Substitutions in a minibinder against a Bacteroidota thioredoxin

The target is a thiol reductase thioredoxin from Bacteroidota, possibly one domain of a larger protein. Its site is mostly helical and mixes aromatic and aliphatic side chains with polar and charged ones.

Target sequence: MKKAAAILLILIIGCTNNLNQEAYSDNREETILLGPINWDGLTSSSYAEWFNPNYLNYQVDSVSLEAVSGNISDIKIIMFMGTWCEDSQLQVPQFYRILDHMKFDLSNMNSFALDRLESRKLVSPQKVEEEYNITHVPTMIFFREGKEIGRITEFPERTLEKDMASIIGG

The starting binder has 71 residues and meets the site with helices 1 and 3.

Starting sequence: NLDEEYKKIQRMYEEFVEIYEEYKEEHPDEEFEDMEPDLYELFKKRFPDQPNVEDYFLVLFRVLSSELKKQ

Predicted starting complex, target first:
Amino acid sequence: MKKAAAILLILIIGCTNNLNQEAYSDNREETILLGPINWDGLTSSSYAEWFNPNYLNYQVDSVSLEAVSGNISDIKIIMFMGTWCEDSQLQVPQFYRILDHMKFDLSNMNSFALDRLESRKLVSPQKVEEEYNITHVPTMIFFREGKEIGRITEFPERTLEKDMASIIGG
Amino acid sequence: NLDEEYKKIQRMYEEFVEIYEEYKEEHPDEEFEDMEPDLYELFKKRFPDQPNVEDYFLVLFRVLSSELKKQ
Repeated sequence: MKKAAAILLILIIGCTNNLNQEAYSDNREETILLGPINWDGLTSSSYAEWFNPNYLNYQVDSVSLEAVSGNISDIKIIMFMGTWCEDSQLQVPQFYRILDHMKFDLSNMNSFALDRLESRKLVSPQKVEEEYNITHVPTMIFFREGKEIGRITEFPERTLEKDMASIIGG
Repeated sequence: NLDEEYKKIQRMYEEFVEIYEEYKEEHPDEEFEDMEPDLYELFKKRFPDQPNVEDYFLVLFRVLSSELKKQ
């Protein structure tokens, strides 16, 4: 009983200790999210000020998504963003809106917030951005069966929906 | 414009919390996740003229769920 309870507590602490951590960015002179993040972090504190309205105001192009709406259950996503980045502040809420429209299970997405140094290098304590060669934010990477099938870097070529449909359907 | 929309959403959230607190007092044994259909109907009655009211509810329900987990 006590050992089982202790093990469960350790796992819960380990899972949440890194999540939605705030850091002060000297270069920006502001607080940012840094490392693993999720919906809860993005809808909290000052981040909600851009996340919530951008999410709610976005009208999803459902026509572009029709061909792939039934084929998203085997997709995994890794997303990188900067809470300081205007492109991320616009597109990440829109991306969440699209995923919700498609009934995507958000537990299949891992998201990371990065800082950008004066050198313009993107950084985080976990350095996951190095493993995926992240050069710009936002970046959304799509995987099927453990293989990267495409990514959207900084801006979609057409729209988020059309780029996603091409990646997922192709 | 973004700031004004955020303030509107924040006011709607404050009213939604009131709806939840009143509902919880009347249904103390119900789990939050099971409250969703009844909370939606009460929210819709509170904001009868809000376009896309379901979308607003879904966001605010998820925000409240997240806040309750912090407690």

All structures and effects on binding described here are computed, and none has been tested experimentally. Each variant is built from and compared with the reference, the best design so far, which is initially the starting binder. Substitutions always refer to the binder.

The first variant, S66P, replaces a helix 3 serine that rests against target D40 and hydrogen-bonds to it. Were the binder to take on proline here, the predicted result would be a large loss of binding. The variant has no reliable modelled pose. Proline lacks both the hydroxyl and the backbone amide hydrogen, so it probably costs the bond and disturbs the helix.

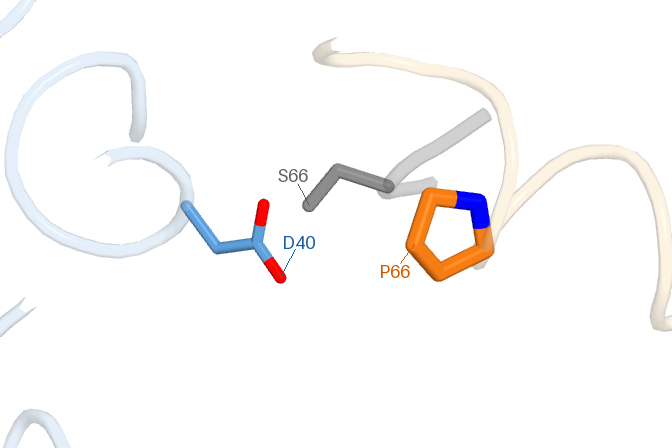
S66P beside target D40, laid onto the reference pose, with the old side chain gray, the new one orange and target residues blue. Here and below, any dashes link polar atoms that lie close in one sampled model; some don't hold up in repeat predictions, and the text doesn't count them.

R62F replaces a helix 3 arginine that lies against target W39 and forms a salt bridge with D100. According to the structural model, it greatly decreases binding. No dependable pose emerges. Phenylalanine could in principle cover tryptophan, but it cannot pair with aspartate, a likely cause of the loss.

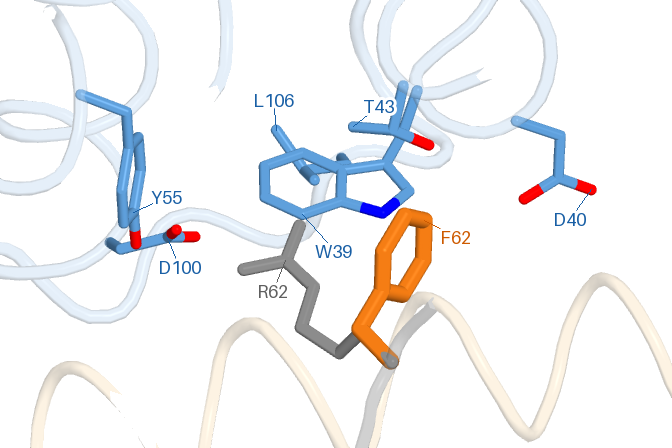
R62F on the reference pose, near target W39, Y55 and D100.

E5K reverses the charge of a helix 1 glutamate that only grazes target P53 and N57. After this substitution, the binder is expected to lose affinity relative to the reference. Its placement becomes uncertain, and such marginal original contacts do not explain why.

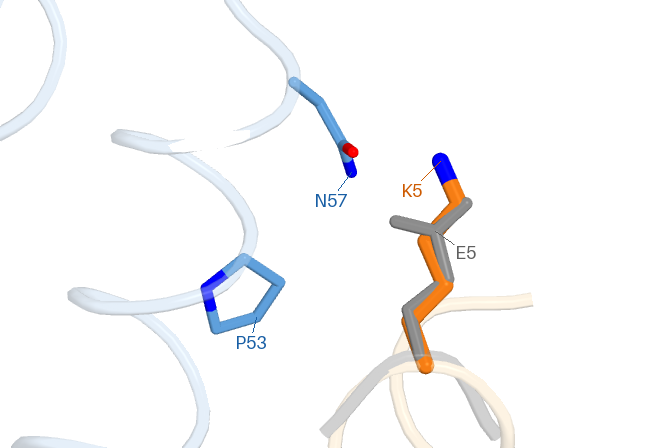
E5K on the reference pose, near target P53 and N57.

The next variant combines E5P, at the same peripheral position, with Y6A, which removes a ring lying against target A48 and E49. For this pair, the interface is predicted to bind worse. The model cannot position the binder with confidence. Proline may distort helix 1 and alanine offers less surface, but their effects cannot be separated.

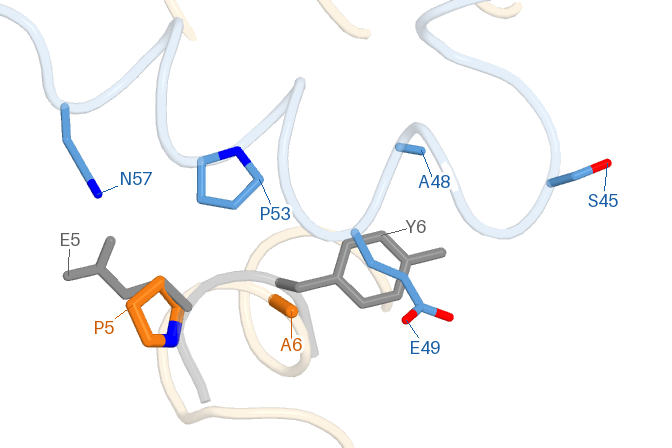
E5P and Y6A on the reference pose, near target A48, E49, P53 and N57.

Y6M replaces the same tyrosine, together with E67A at a helix 3 position with no consistent target contact. Once both are included, binding is expected to fall far below that of the reference. No credible pose remains. Flexible methionine may be a poor stand-in for the ring, although E67A could also contribute.

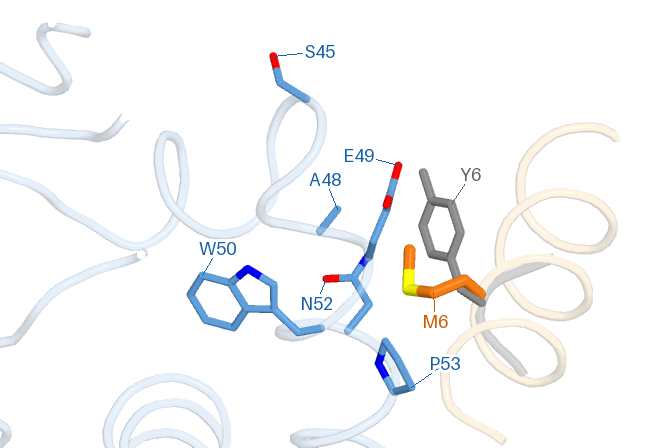
Y6M on the reference pose, near target A48, E49 and P53.

R62V returns to the arginine that spans target W39 and D100. Were the binder to carry valine there, the model anticipates a large loss of binding. The pose is again unresolved. Valine is short and uncharged, and its shared outcome with phenylalanine suggests that hydrophobicity cannot replace the salt bridge.

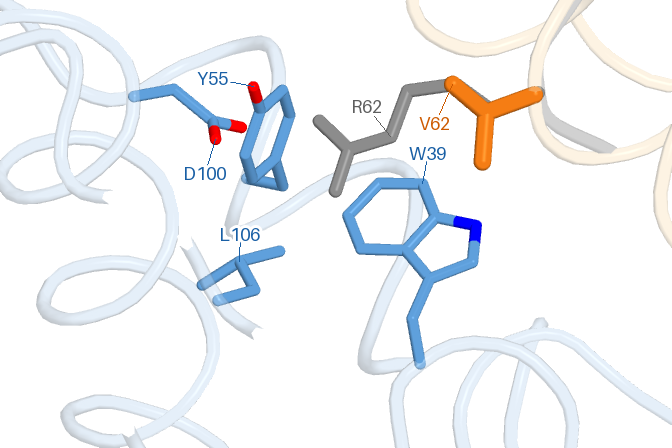
R62V on the reference pose, near target W39 and D100.

E5L puts an aliphatic side chain where glutamate brushes target P53 and N57. According to the model, binding is essentially unaffected. Leucine does pack against both residues, but added contact at this edge apparently brings little. The starting binder remains the reference.

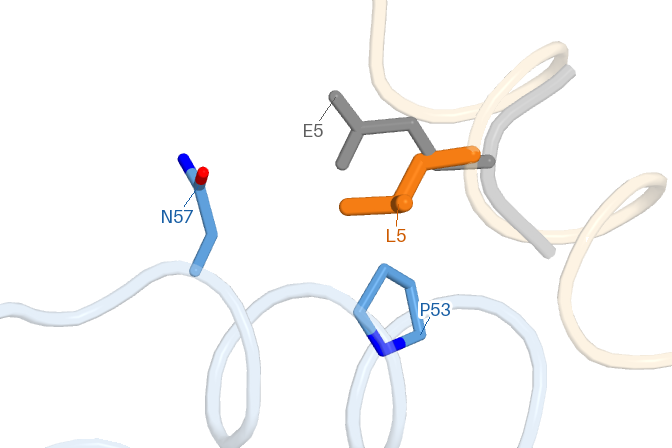
E5L beside target P53 and N57.

Y56D removes a helix 3 ring that rests on target L56, while S66V removes the hydroxyl bonded to D40. After these substitutions, predicted affinity is far below that of the reference. The binder has no trustworthy placement. A charge beside leucine and a nonpolar group beside aspartate are both plausible mismatches.

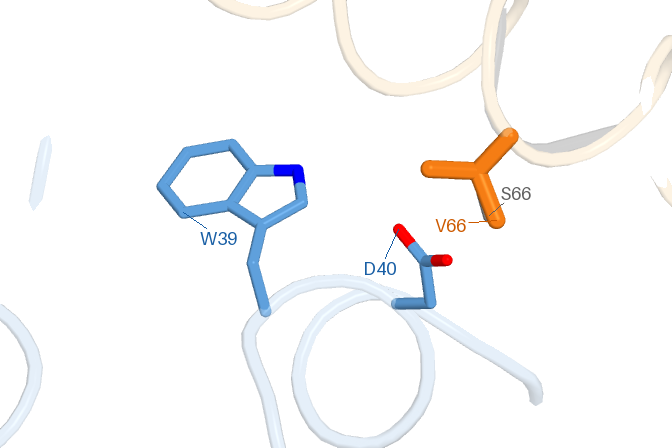
S66V on the reference pose, near target W39 and D40.

Y6I replaces the tyrosine against target A48 and E49, and V63S changes a helix 3 valine that scarcely reaches W39 and T43. For this variant, the interface is predicted to bind better, and both substitutions are carried forward. I6 packs against target P53, while S63 hydrogen-bonds to N52 and the backbone of T43. Binder V59 gains contact with N52, and S66 with S44 and the D40 backbone, whereas binder L2 leaves W50 and P53, and D55 stops packing against R97. The new polar anchoring may outweigh these losses, but neither substitution can be credited alone.

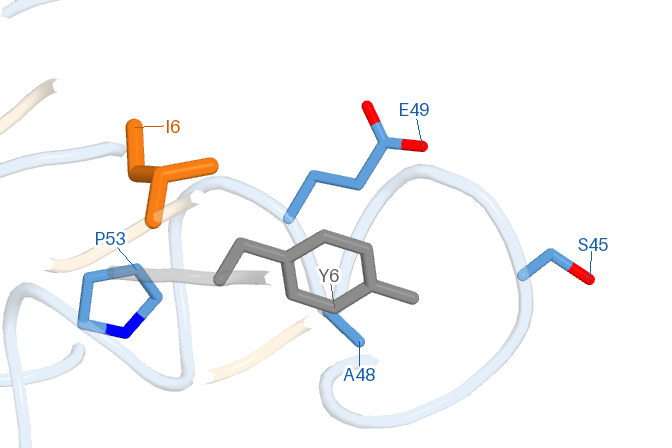
Y6I among target S45, A48, E49 and P53.

D55E lengthens the helix 3 aspartate that forms a salt bridge with target R97, and Y56R replaces the tyrosine on L56. Once these are introduced, binding is expected to drop sharply. No reliable pose is found. As in the Y56D variant, a charge replaces the ring beside leucine, though altered salt-bridge geometry could also be responsible.

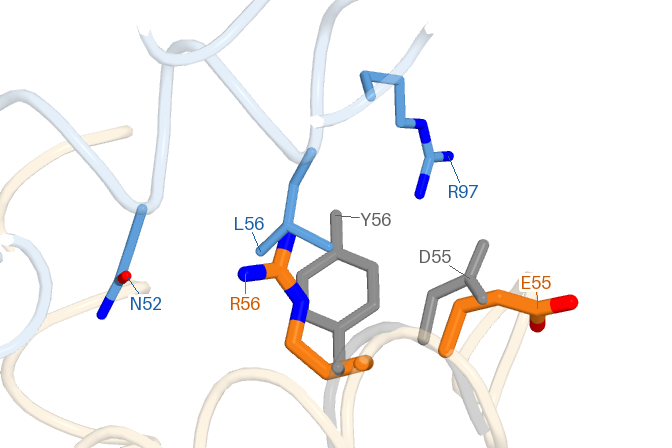
D55E and Y56R on the reference pose, near target N52, L56 and R97.

V59L enlarges a helix 3 valine touching target N52, Y55 and L56, and S63H replaces the serine bonded to T43 and N52. Were the binder to adopt both, the computed result would be a large loss of binding. Its placement is no longer dependable. Histidine may not reproduce the short bonds of serine, or leucine may have an unsuitable shape.

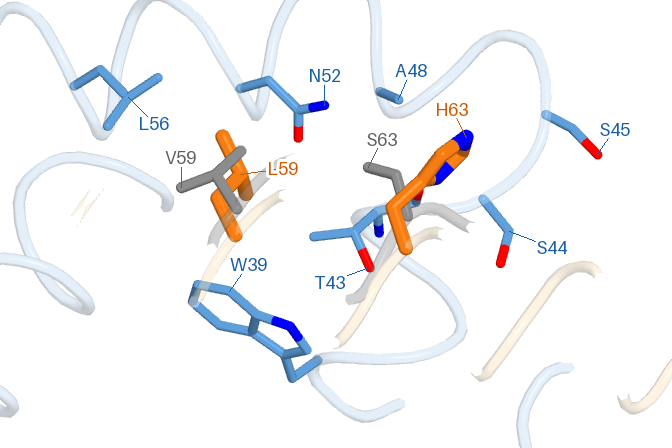
V59L and S63H among target W39, T43, N52 and L56.

I6Y restores tyrosine where isoleucine touches target P53, and I9T changes a helix 1 residue lying against P53 and L56. According to the model, the pair increases binding, and it becomes the reference. Y6 now packs against target W50, P53 and N54 and hydrogen-bonds to N54, while T9 keeps only P53. Binder E5 and Y56 both gain hydrogen bonds to target N57. The smaller threonine may let the ring settle more broadly, although the two are not tested separately.

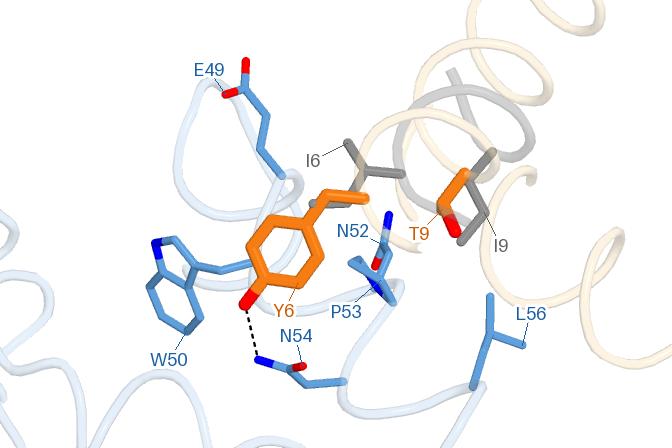
I6Y and I9T among target W50, P53, N54 and L56.

V59F places an aromatic ring where valine meets target N52, Y55 and L56. After this substitution, the binder shows a predicted gain in affinity, and F59 is retained. It keeps those contacts and reaches W39, probably filling a largely hydrophobic surface more completely. The pose also shifts: binder L2 touches P53, and Y6 exchanges W50 and N54, including its hydrogen bond, for A48 and E49.

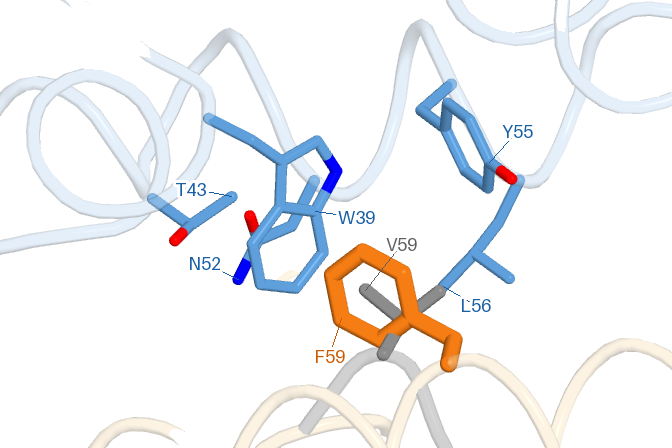
V59F among target W39, T43, N52, Y55 and L56.

L2G removes a helix 1 side chain that, in this reference, contacts target W50 and P53, and R62A truncates the arginine on W39 and D100. For this variant, the interface is expected to bind much worse. The model gives no secure pose. The missing salt bridge could suffice, given the earlier substitutions of R62, so the cost of L2G is unknown.

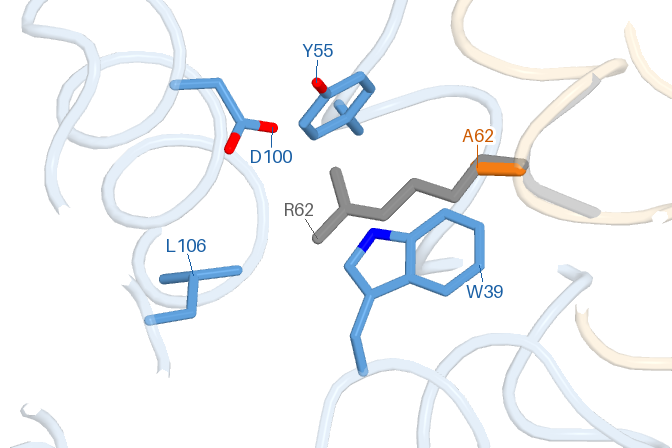
R62A on the reference pose, near target W39 and D100.

R62E reverses the charge of that same arginine. Once glutamate occupies the position, binding is expected to decrease steeply. No convincing pose survives, plausibly because attraction to target D100 turns into repulsion.

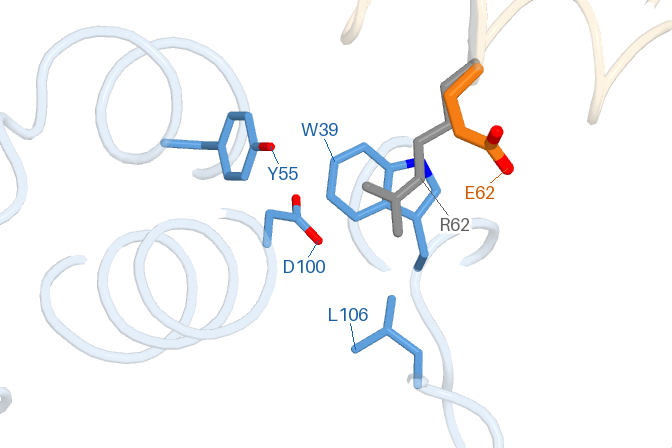
R62E near target W39, Y55 and D100.

S63I replaces a serine that by now has lost its hydrogen bonds and only skims target W39. Were the binder to take on isoleucine, the predicted result would be an improvement in binding, and this variant becomes the reference. I63 packs against W39. With F59 one turn away, a nonpolar side chain here probably helps to cover the tryptophan.

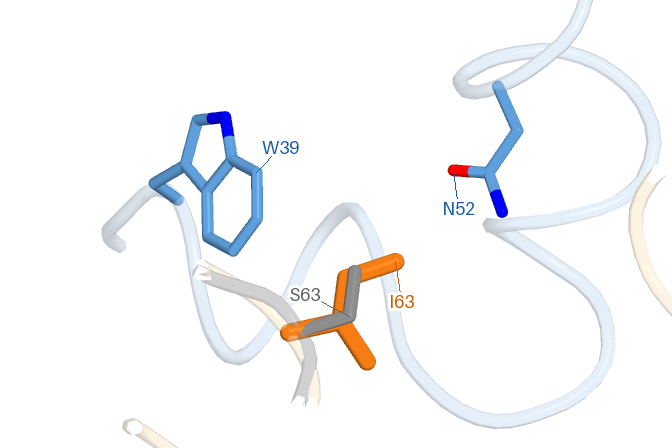
S63I beside target W39 and N52.

F59Y adds a hydroxyl to the ring that now contacts target W39, T43, N52, Y55 and L56, and I63M replaces the isoleucine on W39. According to the model, the pair greatly decreases binding. The pose becomes unreliable. Burying a hydroxyl or trading a branched side chain for a flexible one could each spoil the fit.

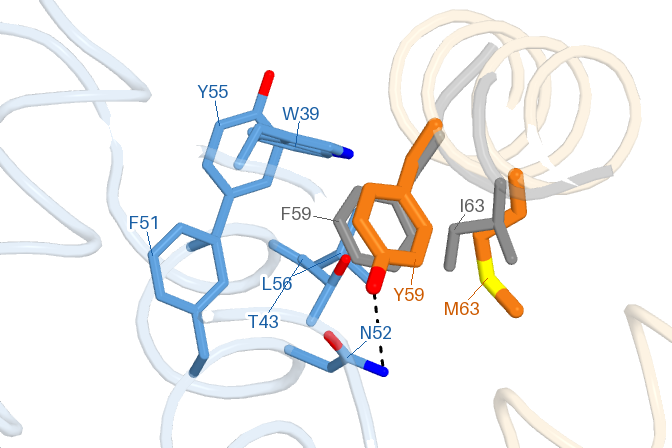
F59Y and I63M among target W39, T43, N52, Y55 and L56.

The best design is therefore the S63I variant, which differs from the start by I9T, V59F and V63I. It has a confidently modelled interface and is predicted to bind far better than the starting binder.

Final sequence: NLDEEYKKTQRMYEEFVEIYEEYKEEHPDEEFEDMEPDLYELFKKRFPDQPNVEDYFLFLFRILSSELKKQ

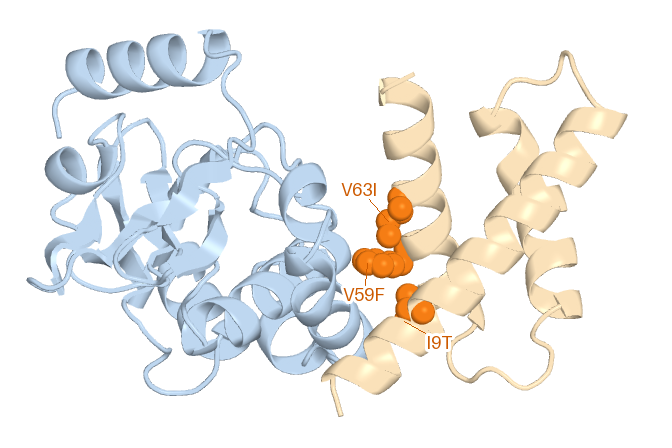
The final complex, with the target pale blue, the binder pale orange and side chains that differ from the start as orange spheres.

For this target, the predictions favor a hydrophobic center on helix 3 bordered by complementary polar groups. Binder position 59 suits phenylalanine, spanning target W39, T43, N52, Y55 and L56, and alongside it position 63 suits isoleucine against W39. Arginine at 62 has the strongest support, since it covers W39 and pairs with D100, and every replacement tried is predicted to weaken binding greatly. The best design also keeps D55 paired with target R97, Y56 on L56 and S66 bonded to D40, although the evidence for these comes mostly from paired substitutions. On helix 1, L2 and Y6 cover target P53, with Y6 extending to A48 and E49, while position 5 accepts glutamate or leucine.

The predictions argue against losing the positive charge at 62, placing proline at 66 or introducing lysine at 5. With less certainty, they also disfavor proline at 5, a charge at 56, and the combinations of leucine with histidine or tyrosine with methionine at 59 and 63.